Biochemist: How does a small protein grip a surface that mixes lysines, exposed hydrophobic side chains and a glycine-rich loop offering little but backbone? That is the problem at this site on a BadM/Rrf2 family transcriptional regulator.

The target sequence is MKINTFTNLAFRALIYMALRKNHLVKTSEIADAYFVSFNHLKKVVSLLIDAGYITAMKGRGGGITLAKNAEEINLGDVFRLTVEDVALAECFASPTNKCVISPACRLKSILHNAADKFISELDQFTLHDLVKDREGALAMHLAIDFIEVE

The starting minibinder, with 65 residues, is SEVKEFAEAAVESGDEDDLFTALLLMNRAGISPNNNRFSDEEWDEIKDADAGTMQEIIREILAAA

The two are predicted to dock like this:
């Protein structure tokens, strides 16, 4: 199961674009900053565009940027968006594979409640909460060159 | 259109970033063989495509438009 890898990359891409607010960012720039393949990041970018979190623009050589303010991007919503491609989400979304084993049903219920609590905690935070008061430190770690463009 | 012009420039340059950006813009604008957003199958092809394959995809879409 790769839930943490894909979801984590989605959060990382959003963080990078929040730090580069008001700039068009190349997809390869994000891939290089996190040492991930360009192809891996393409799927993440496509999903975030379809969901309305980022947009592509052609100005200044083209690129991607946030489509919403960082304060408007809820972490729980991003998690829900990115986890739907995992086996757990498929198990809940496909009733034709019914598992009528009583002990498995109780365990499934317990795991569902734990997941709900986890997601409910993420609902308390936005993308802005990840970057506020940390912009300089995050940029230095990501080797973002803040050459001023006025 | 401006999106088609960007896509043509991206095809000519062969820059992988520009090619992917062009495909994103074309999808958003509905510039596809069916004048709809790209299907999941089309996205799966693009996801794994190298620059040459993305150029070919863009050329085919632009030729059909």
């Amino acid at each position: 199961m790769k839930i943490n890898t894909f979801t984590n990359l989605a959060f990382r891409a959003l963080i990078y674009m929040a730090l580069r607010k008001n700039h068009l960012v190349k997809t390869s720039e994000i891939a290089d900053a996190y040492f991930v393949s360009f192809n891996h990041l393409k799927k993440v970018v496509s999903l975030l565009i379809d969901a309305g979190y980022i947009t592509a623009m052609k100005g200044r050589g083209g690129g991607i940027t946030l489509a919403k303010n960082a304060e408007e991007i809820n972490l729980g919503d991003v998690f829900r968006l990115t986890v739907e491609d995992v086996a757990l989400a498929e198990c809940f979304a496909s009733p034709t594979n019914k598992c009528v084993i009583s002990p498995a049903c109780r365990l499934k219920s317990i795991l569902h409640n734990a997941a709900d609590k986890f997601i409910s905690e993420l609902d308390q935070f936005t993308l802005h909460d990840l970057v506020k008061d940390r912009e300089g430190a995050l940029a230095m770690h990501l080797a973002i060159d803040f050459i001023e463009v006025e | 259109s401006e999106v088609k012009e960007f896509a043509e420039a991206a095809v000519e340059s062969g820059d992988e970033d520009d090619l992917f950006t062009a495909l994103l813009l074309m999808n958003r604008a509905g510039i596809s063989p069916n004048n709809n957003r790209f299907s999941d199958e089309e996205w799966d092809e693009i996801k794994d495509a190298d620059a040459g394959t993305m150029q070919e995809i863009i050329r085919e879409i632009l030729a059909a438009a």

Structural biologist: Nothing here has been measured; the structures and all changes in binding are computed. Each round alters the binder and is compared with the template, the best design so far. The starting design has no reliable predicted placement on the target.

Biochemist: Take p.Asp18Arg with p.Met54Leu, in the binder's second and fourth helices, where neither residue has a definable contact yet. Would the pair be a gain or a loss?

Structural biologist: A predicted loss, so the template stays. The variant has no trustworthy pose either, leaving no contacts to explain the result.

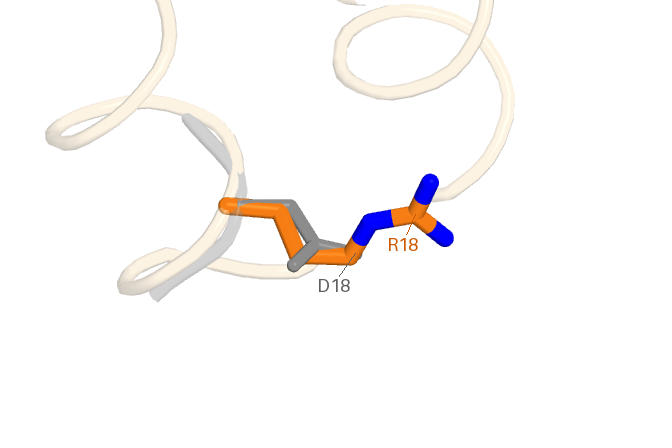
The p.Asp18Arg site, with the old binder laid onto the new pose and no target residue near enough to draw; close-ups show old side chains gray, new ones orange and target residues blue. Each close-up shows one of several predicted models, with close polar atoms joined by dashes; the text follows the consensus of the predictions, so the two can differ.

Biochemist: Thr21, in the second helix, also lacks a known partner. If p.Thr21Val were made, would binding suffer?

Structural biologist: No, predicted binding improves greatly, and this becomes the template. A credible pose appears, with Val21 against the target's Gly62 and Gly63. Replacing a hydroxyl with a methyl may help this compact side chain settle on the flat surface that glycines leave.

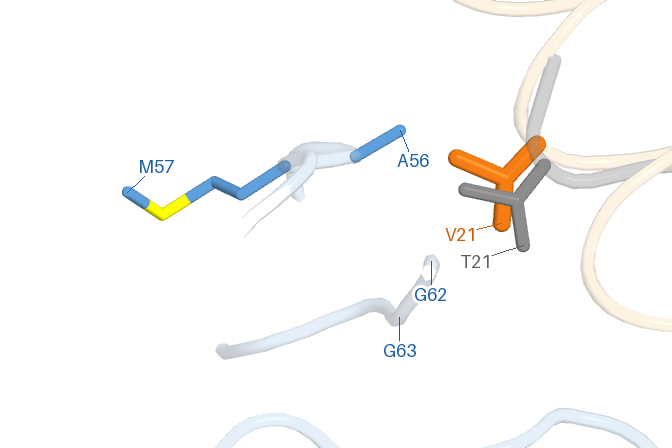
The p.Thr21Val substitution beside target Ala56, Met57, Gly62 and Gly63.

Biochemist: Judge p.Val21Asn with p.Lys47Phe. Val21 lies on those glycines, while Lys47, in the third helix, touches target Lys43 and makes a backbone hydrogen bond to target Lys42. Does binding drop?

Structural biologist: No, it climbs in the prediction, and both substitutions carry forward. Asn21 keeps the glycine contacts and hydrogen-bonds to the target's Met57 backbone. Phe47 rests on target Lys42, Lys43 and Ser46, and binder Met54 now reaches Lys42. Meanwhile binder Phe6, Asp17 and Asp18 lose contacts with target Lys58, Phe38 and Gly62, respectively. An amide suits exposed backbone, and a ring can cover lysine stems without repelling their charge, but neither substitution can take sole credit.

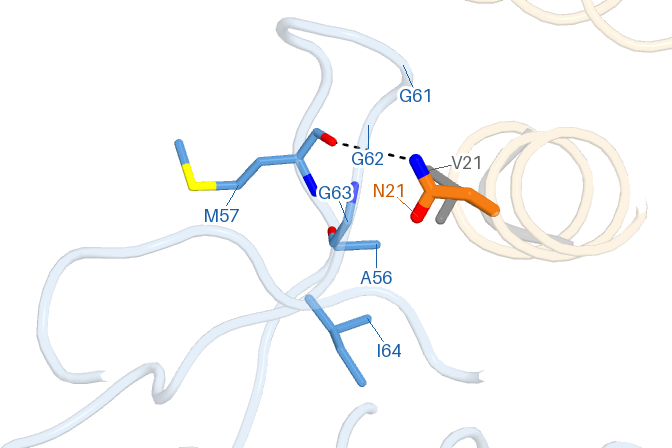
The p.Val21Asn substitution near target Met57, Gly62 and Gly63.

Biochemist: Glu16, in the second helix, leans on the target's Phe38. Does p.Glu16Lys leave binding unchanged?

Structural biologist: No, modelled binding goes down, and Glu16 stays. Lys16 still touches Phe38, so the contact alone doesn't explain it. Perhaps a positive charge is unwelcome near a surface already rich in lysine.

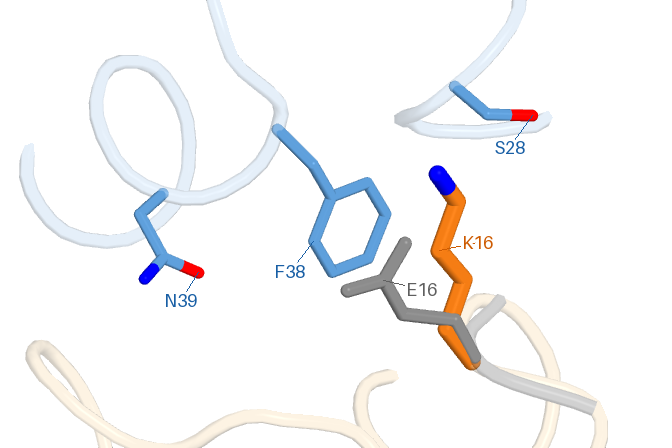
The p.Glu16Lys substitution beside target Ser28, Phe38 and Asn39.

Biochemist: Asp48, in the third helix, only grazes target Asn39. Would p.Asp48Pro be a gain or a loss?

Structural biologist: Neither one, by the prediction, so the template is kept. Pro48 makes a backbone hydrogen bond to Asn39 with no evident benefit. The side chain here probably contributes little.

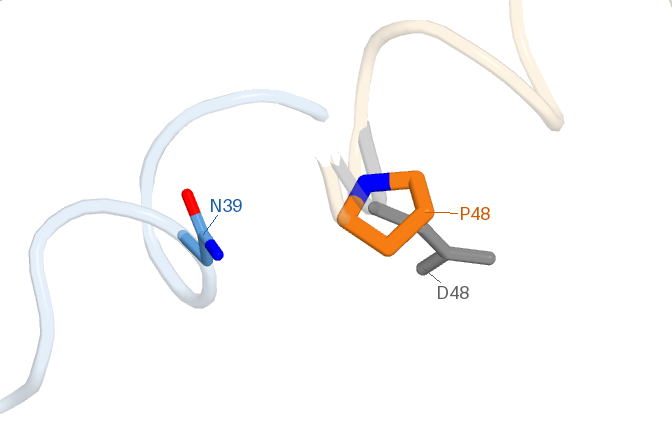
The p.Asp48Pro substitution next to target Asn39.

Biochemist: Now p.Asp17Glu with p.Leu24Pro, both in the second helix. Asp17 sits against target Lys26 and Ser28, hydrogen-bonding to the Ser28 side chain and the backbone of Thr27 and Ser28. Leu24 covers target Ile49 and Ala56. Would binding suffer?

Structural biologist: Yes, predicted binding suffers badly, and both are discarded. The pose shifts. Glu17 bonds to Thr27 but loses Ser28, and Pro24 meets target Ser46, Ile49 and Asp50. Binder Glu2 loses its salt bridge to target Lys58, while binder Phe6 moves from target Gly61 to Ala56, Met57 and Lys58. The longer acid may misfit, or proline may distort the helix; this round cannot separate them.

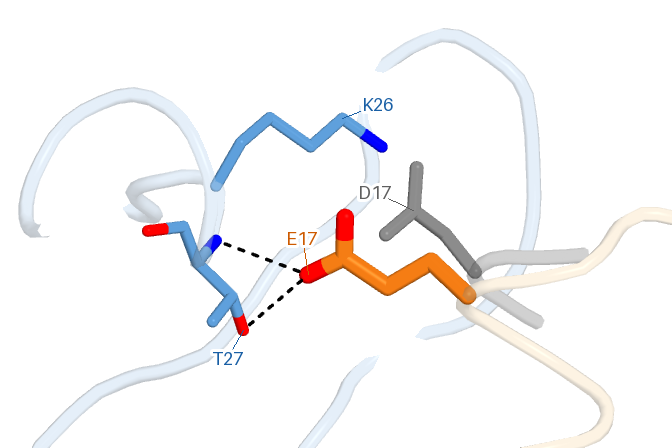
The p.Asp17Glu substitution near target Lys26 and Thr27, with the old binder laid onto the new pose.

Biochemist: Judge p.Ala49Gln, in a binder loop where alanine makes a backbone hydrogen bond to target Lys42. Does binding drop?

Structural biologist: Yes, the computed drop is large, so alanine stays. Gln49 retains that bond, and the contacts offer no explanation. Possibly the loop accommodates a larger side chain poorly.

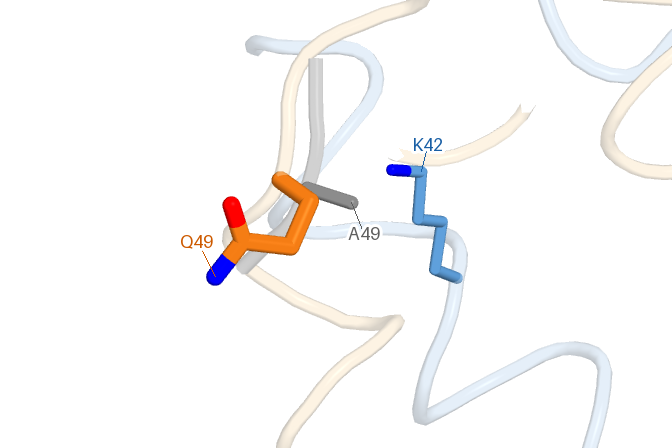
The p.Ala49Gln substitution beside target Lys42.

Biochemist: Phe20, in the second helix, nestles against target Phe38, Lys42 and Val45. Does p.Phe20Asp leave binding unchanged?

Structural biologist: No, predicted binding falls steeply, and Phe20 is retained. The variant has no dependable pose. The ring probably fills a hydrophobic patch that a short carboxylate cannot cover, and burying that charge would mean stripping away its water.

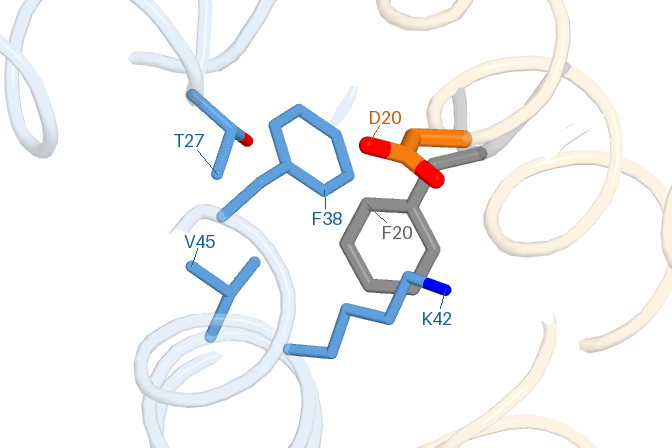
The p.Phe20Asp variant laid onto the template's pose, near target Thr27, Phe38, Lys42 and Val45.

Biochemist: Would p.Glu16Leu with p.Asp17Met be a gain or a loss? Glu16 touches target Phe38, and Asp17 bonds to target Thr27 and Ser28.

Structural biologist: A large predicted loss, and neither is kept. The binder can no longer be placed with confidence. Methionine cannot reproduce aspartate's hydrogen bonding, which is a plausible cause, although leucine may share the blame.

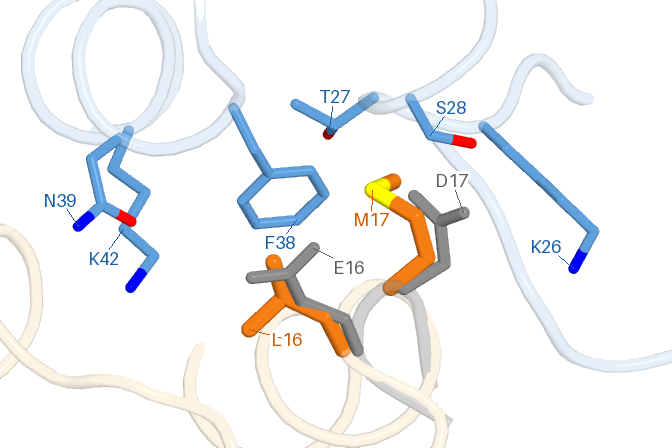
The p.Glu16Leu and p.Asp17Met variant laid onto the template's pose, near target Thr27, Ser28 and Phe38.

Biochemist: If p.Glu16Met alone were made, at that same contact with target Phe38, would binding suffer?

Structural biologist: No, it is expected to hold steady, and the template stands. Met16 keeps the contact, binder Asp17 also reaches Phe38, and binder Arg28 loses its bond to the target's Ala56 backbone. Position 16 apparently needs no negative charge, even though lysine does poorly there.

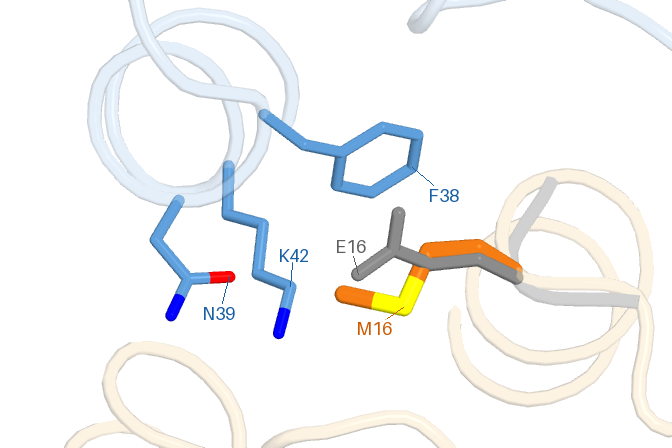
The p.Glu16Met substitution beside target Phe38, Asn39 and Lys42.

Biochemist: Judge p.Asn21Met. The asparagine lies on target Gly62 and Gly63 and bonds to the Met57 backbone. Does binding drop?

Structural biologist: Yes, it drops in the model, so Asn21 stays. Met21 touches the glycines and target Ala56 but gives up the hydrogen bond. Since valine also helps here relative to threonine, I infer that a compact fit matters, with the amide's bond a likely bonus.

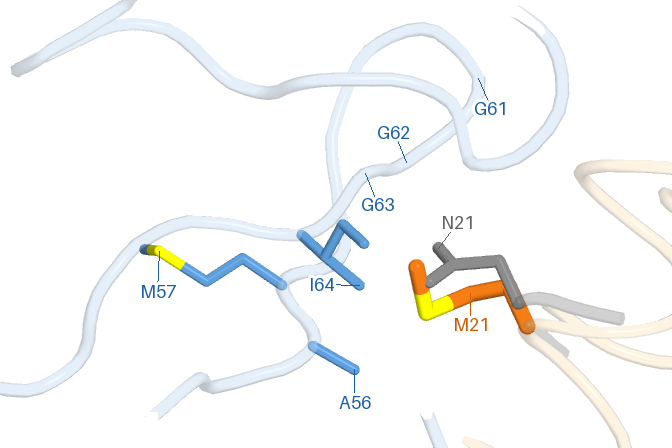
The p.Asn21Met substitution near target Ala56, Met57, Gly62 and Gly63.

Biochemist: Does p.Asp17Asn with p.Ala49Leu leave binding unchanged? Asp17 holds target Thr27 and Ser28, and Ala49 has its backbone bond to target Lys42.

Structural biologist: No, computed binding goes down sharply, and the pair is dropped. No convincing pose remains. Asparagine removes a charge well suited to accepting hydrogen bonds, while leucine enlarges position 49, as glutamine does. Either could be responsible.

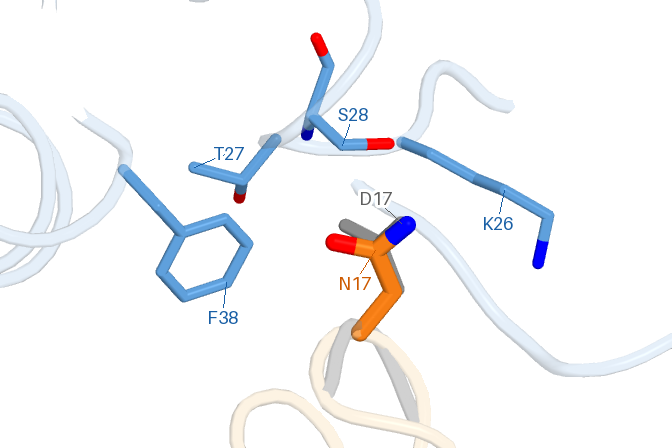
The p.Asp17Asn substitution laid onto the template's pose, near target Lys26, Thr27, Ser28 and Phe38.

Biochemist: Asp18 forms a salt bridge with target Lys26 and touches Gly61, while Asp48 brushes target Asn39. Would p.Asp18Ile with p.Asp48Gln be a gain or a loss?

Structural biologist: Neither one, as modelled, so the template is unchanged. Ile18 only skims target Gly61 and Gly62, and Gln48 still brushes Asn39. Binder Phe6 gains target Lys58, binder Asn21 bonds to the target's Gly63 backbone, and binder Arg28 loses its bond to target Ala56. The salt bridge seems dispensable, though the new contacts may be compensating.

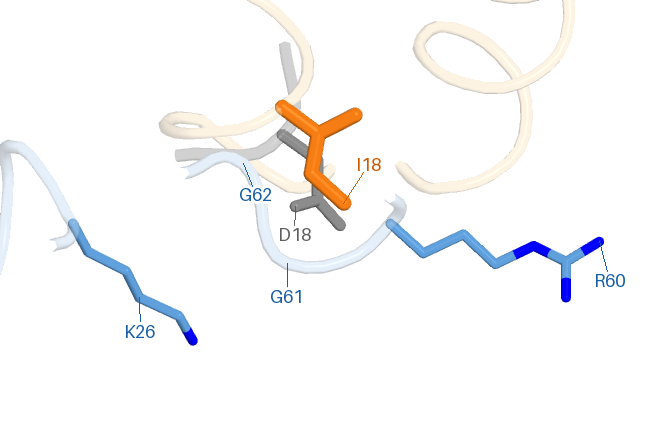
The p.Asp18Ile substitution near target Lys26, Arg60, Gly61 and Gly62.

Biochemist: Phe6, in the first helix, lies on target Gly61 and Gly62, and Trp43, in the third, hardly reaches target Ser46. With p.Phe6His and p.Trp43His, would binding suffer?

Structural biologist: Yes, severely in the prediction, and both are rejected. His6 trades its glycine packing for a bond to the target's Gly59 backbone, and His43 remains marginal at Ser46. Binder Phe20 picks up target Thr27, while binder Arg28 loses its bond to target Ala56. The smaller ring may cover the loop poorly, or losing tryptophan may weaken the binder's own fold.

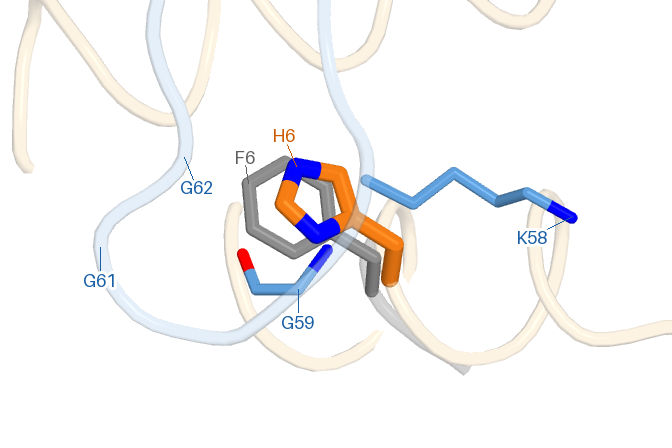
The p.Phe6His substitution beside target Lys58, Gly59, Gly61 and Gly62.

Biochemist: Judge p.Phe6Tyr alone, where the ring rests on target Gly61 and Gly62. Does binding drop?

Structural biologist: No, predicted binding climbs, giving a new template. Tyr6 lies against target Lys58 and Gly62 and hydrogen-bonds to the Gly61 backbone. Tyrosine probably succeeds by keeping a broad ring on the loop while adding a polar group, whereas histidine bonds without preserving that packing.

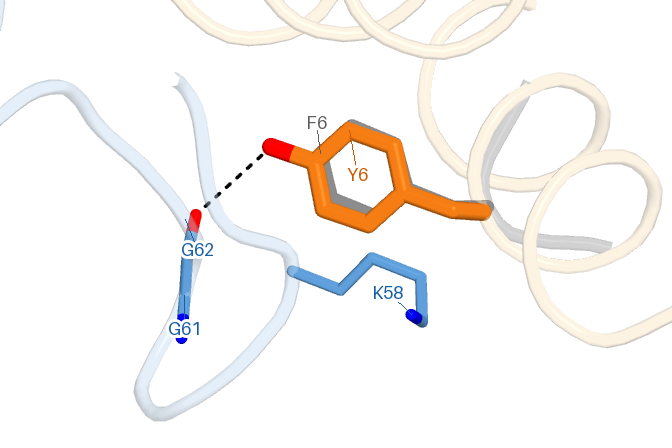
The p.Phe6Tyr substitution beside target Lys58, Gly61 and Gly62.

Biochemist: Met54, in the fourth helix, presses against target Lys42. Does p.Met54Lys leave binding unchanged?

Structural biologist: No, it is predicted to fall a long way, with no reliable pose, so methionine stays. Lysine would bring like charges together where methionine offers a neutral surface. Charge may not be everything, since the early variant carrying leucine here also does worse, albeit with a second substitution.

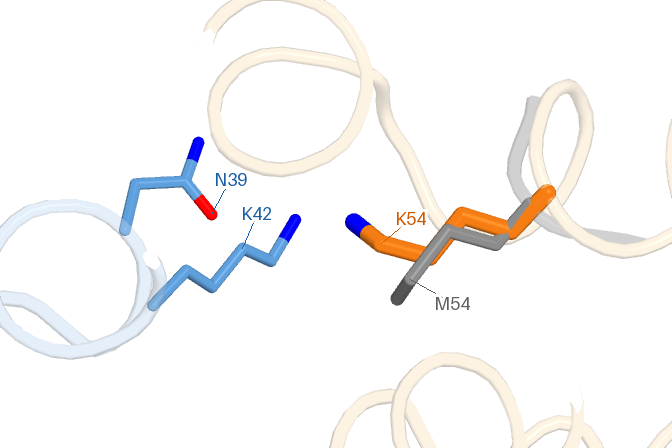
The p.Met54Lys variant laid onto the template's pose, near target Asn39 and Lys42.

Biochemist: Arg28, in the binder's second helix, hydrogen-bonds to target Thr55 and the Ala56 backbone. Would p.Arg28Ala be a gain or a loss?

Structural biologist: Neither one, in the computation, and the template keeps arginine. Ala28 makes no persistent contact with the target. Arginine's bonds may add little because water can satisfy the same groups.

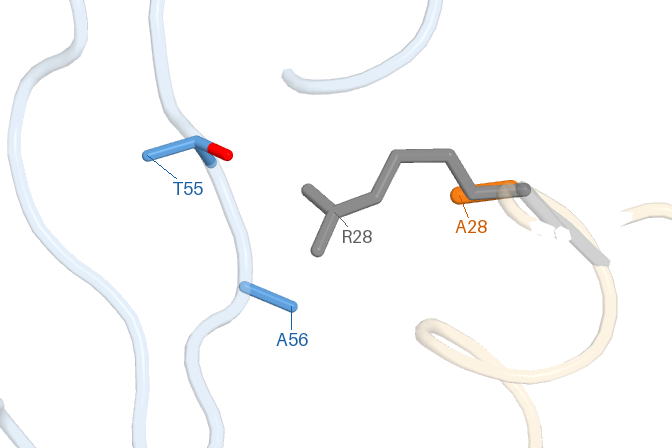
The p.Arg28Ala substitution near target Thr55 and Ala56.

Biochemist: Which design comes out best overall?

Structural biologist: The one carrying p.Phe6Tyr, p.Thr21Asn and p.Lys47Phe. It has a confidently modelled interface and far better predicted binding than the start.

Its sequence is SEVKEYAEAAVESGDEDDLFNALLLMNRAGISPNNNRFSDEEWDEIFDADAGTMQEIIREILAAA

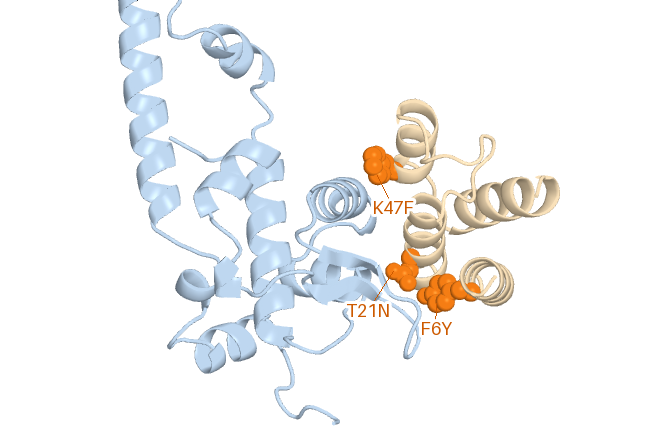
The final complex, with the target pale blue, the binder pale orange and side chains that differ from the start as orange spheres.

Biochemist: What does this target want from a binder?

Structural biologist: The predictions favor an aromatic ring at binder position 20, against target Phe38, Lys42 and Val45. At the glycine-rich loop they favor tyrosine at binder position 6 and a compact residue at 21, with asparagine able to bond to exposed backbone. Around target Lys42 they favor neutral packing from binder Met54 and probably Phe47, with a small alanine at 49.

Binder Asp17, bonding to target Thr27 and Ser28, and Leu24, covering target Ile49 and Ala56, look worth preserving, though neither is changed alone. Binder Leu25 on target Ala56 to Lys58, and the salt bridges from binder Glu2 and Arg37 to target Lys58 and Asp50, are modelled but untested. Binder positions 18, 28 and 48 appear more forgiving. The predictions argue against lysine at 16 or 54, aspartate at 20, methionine at 21, extra bulk at 49 and, less certainly, proline at 24.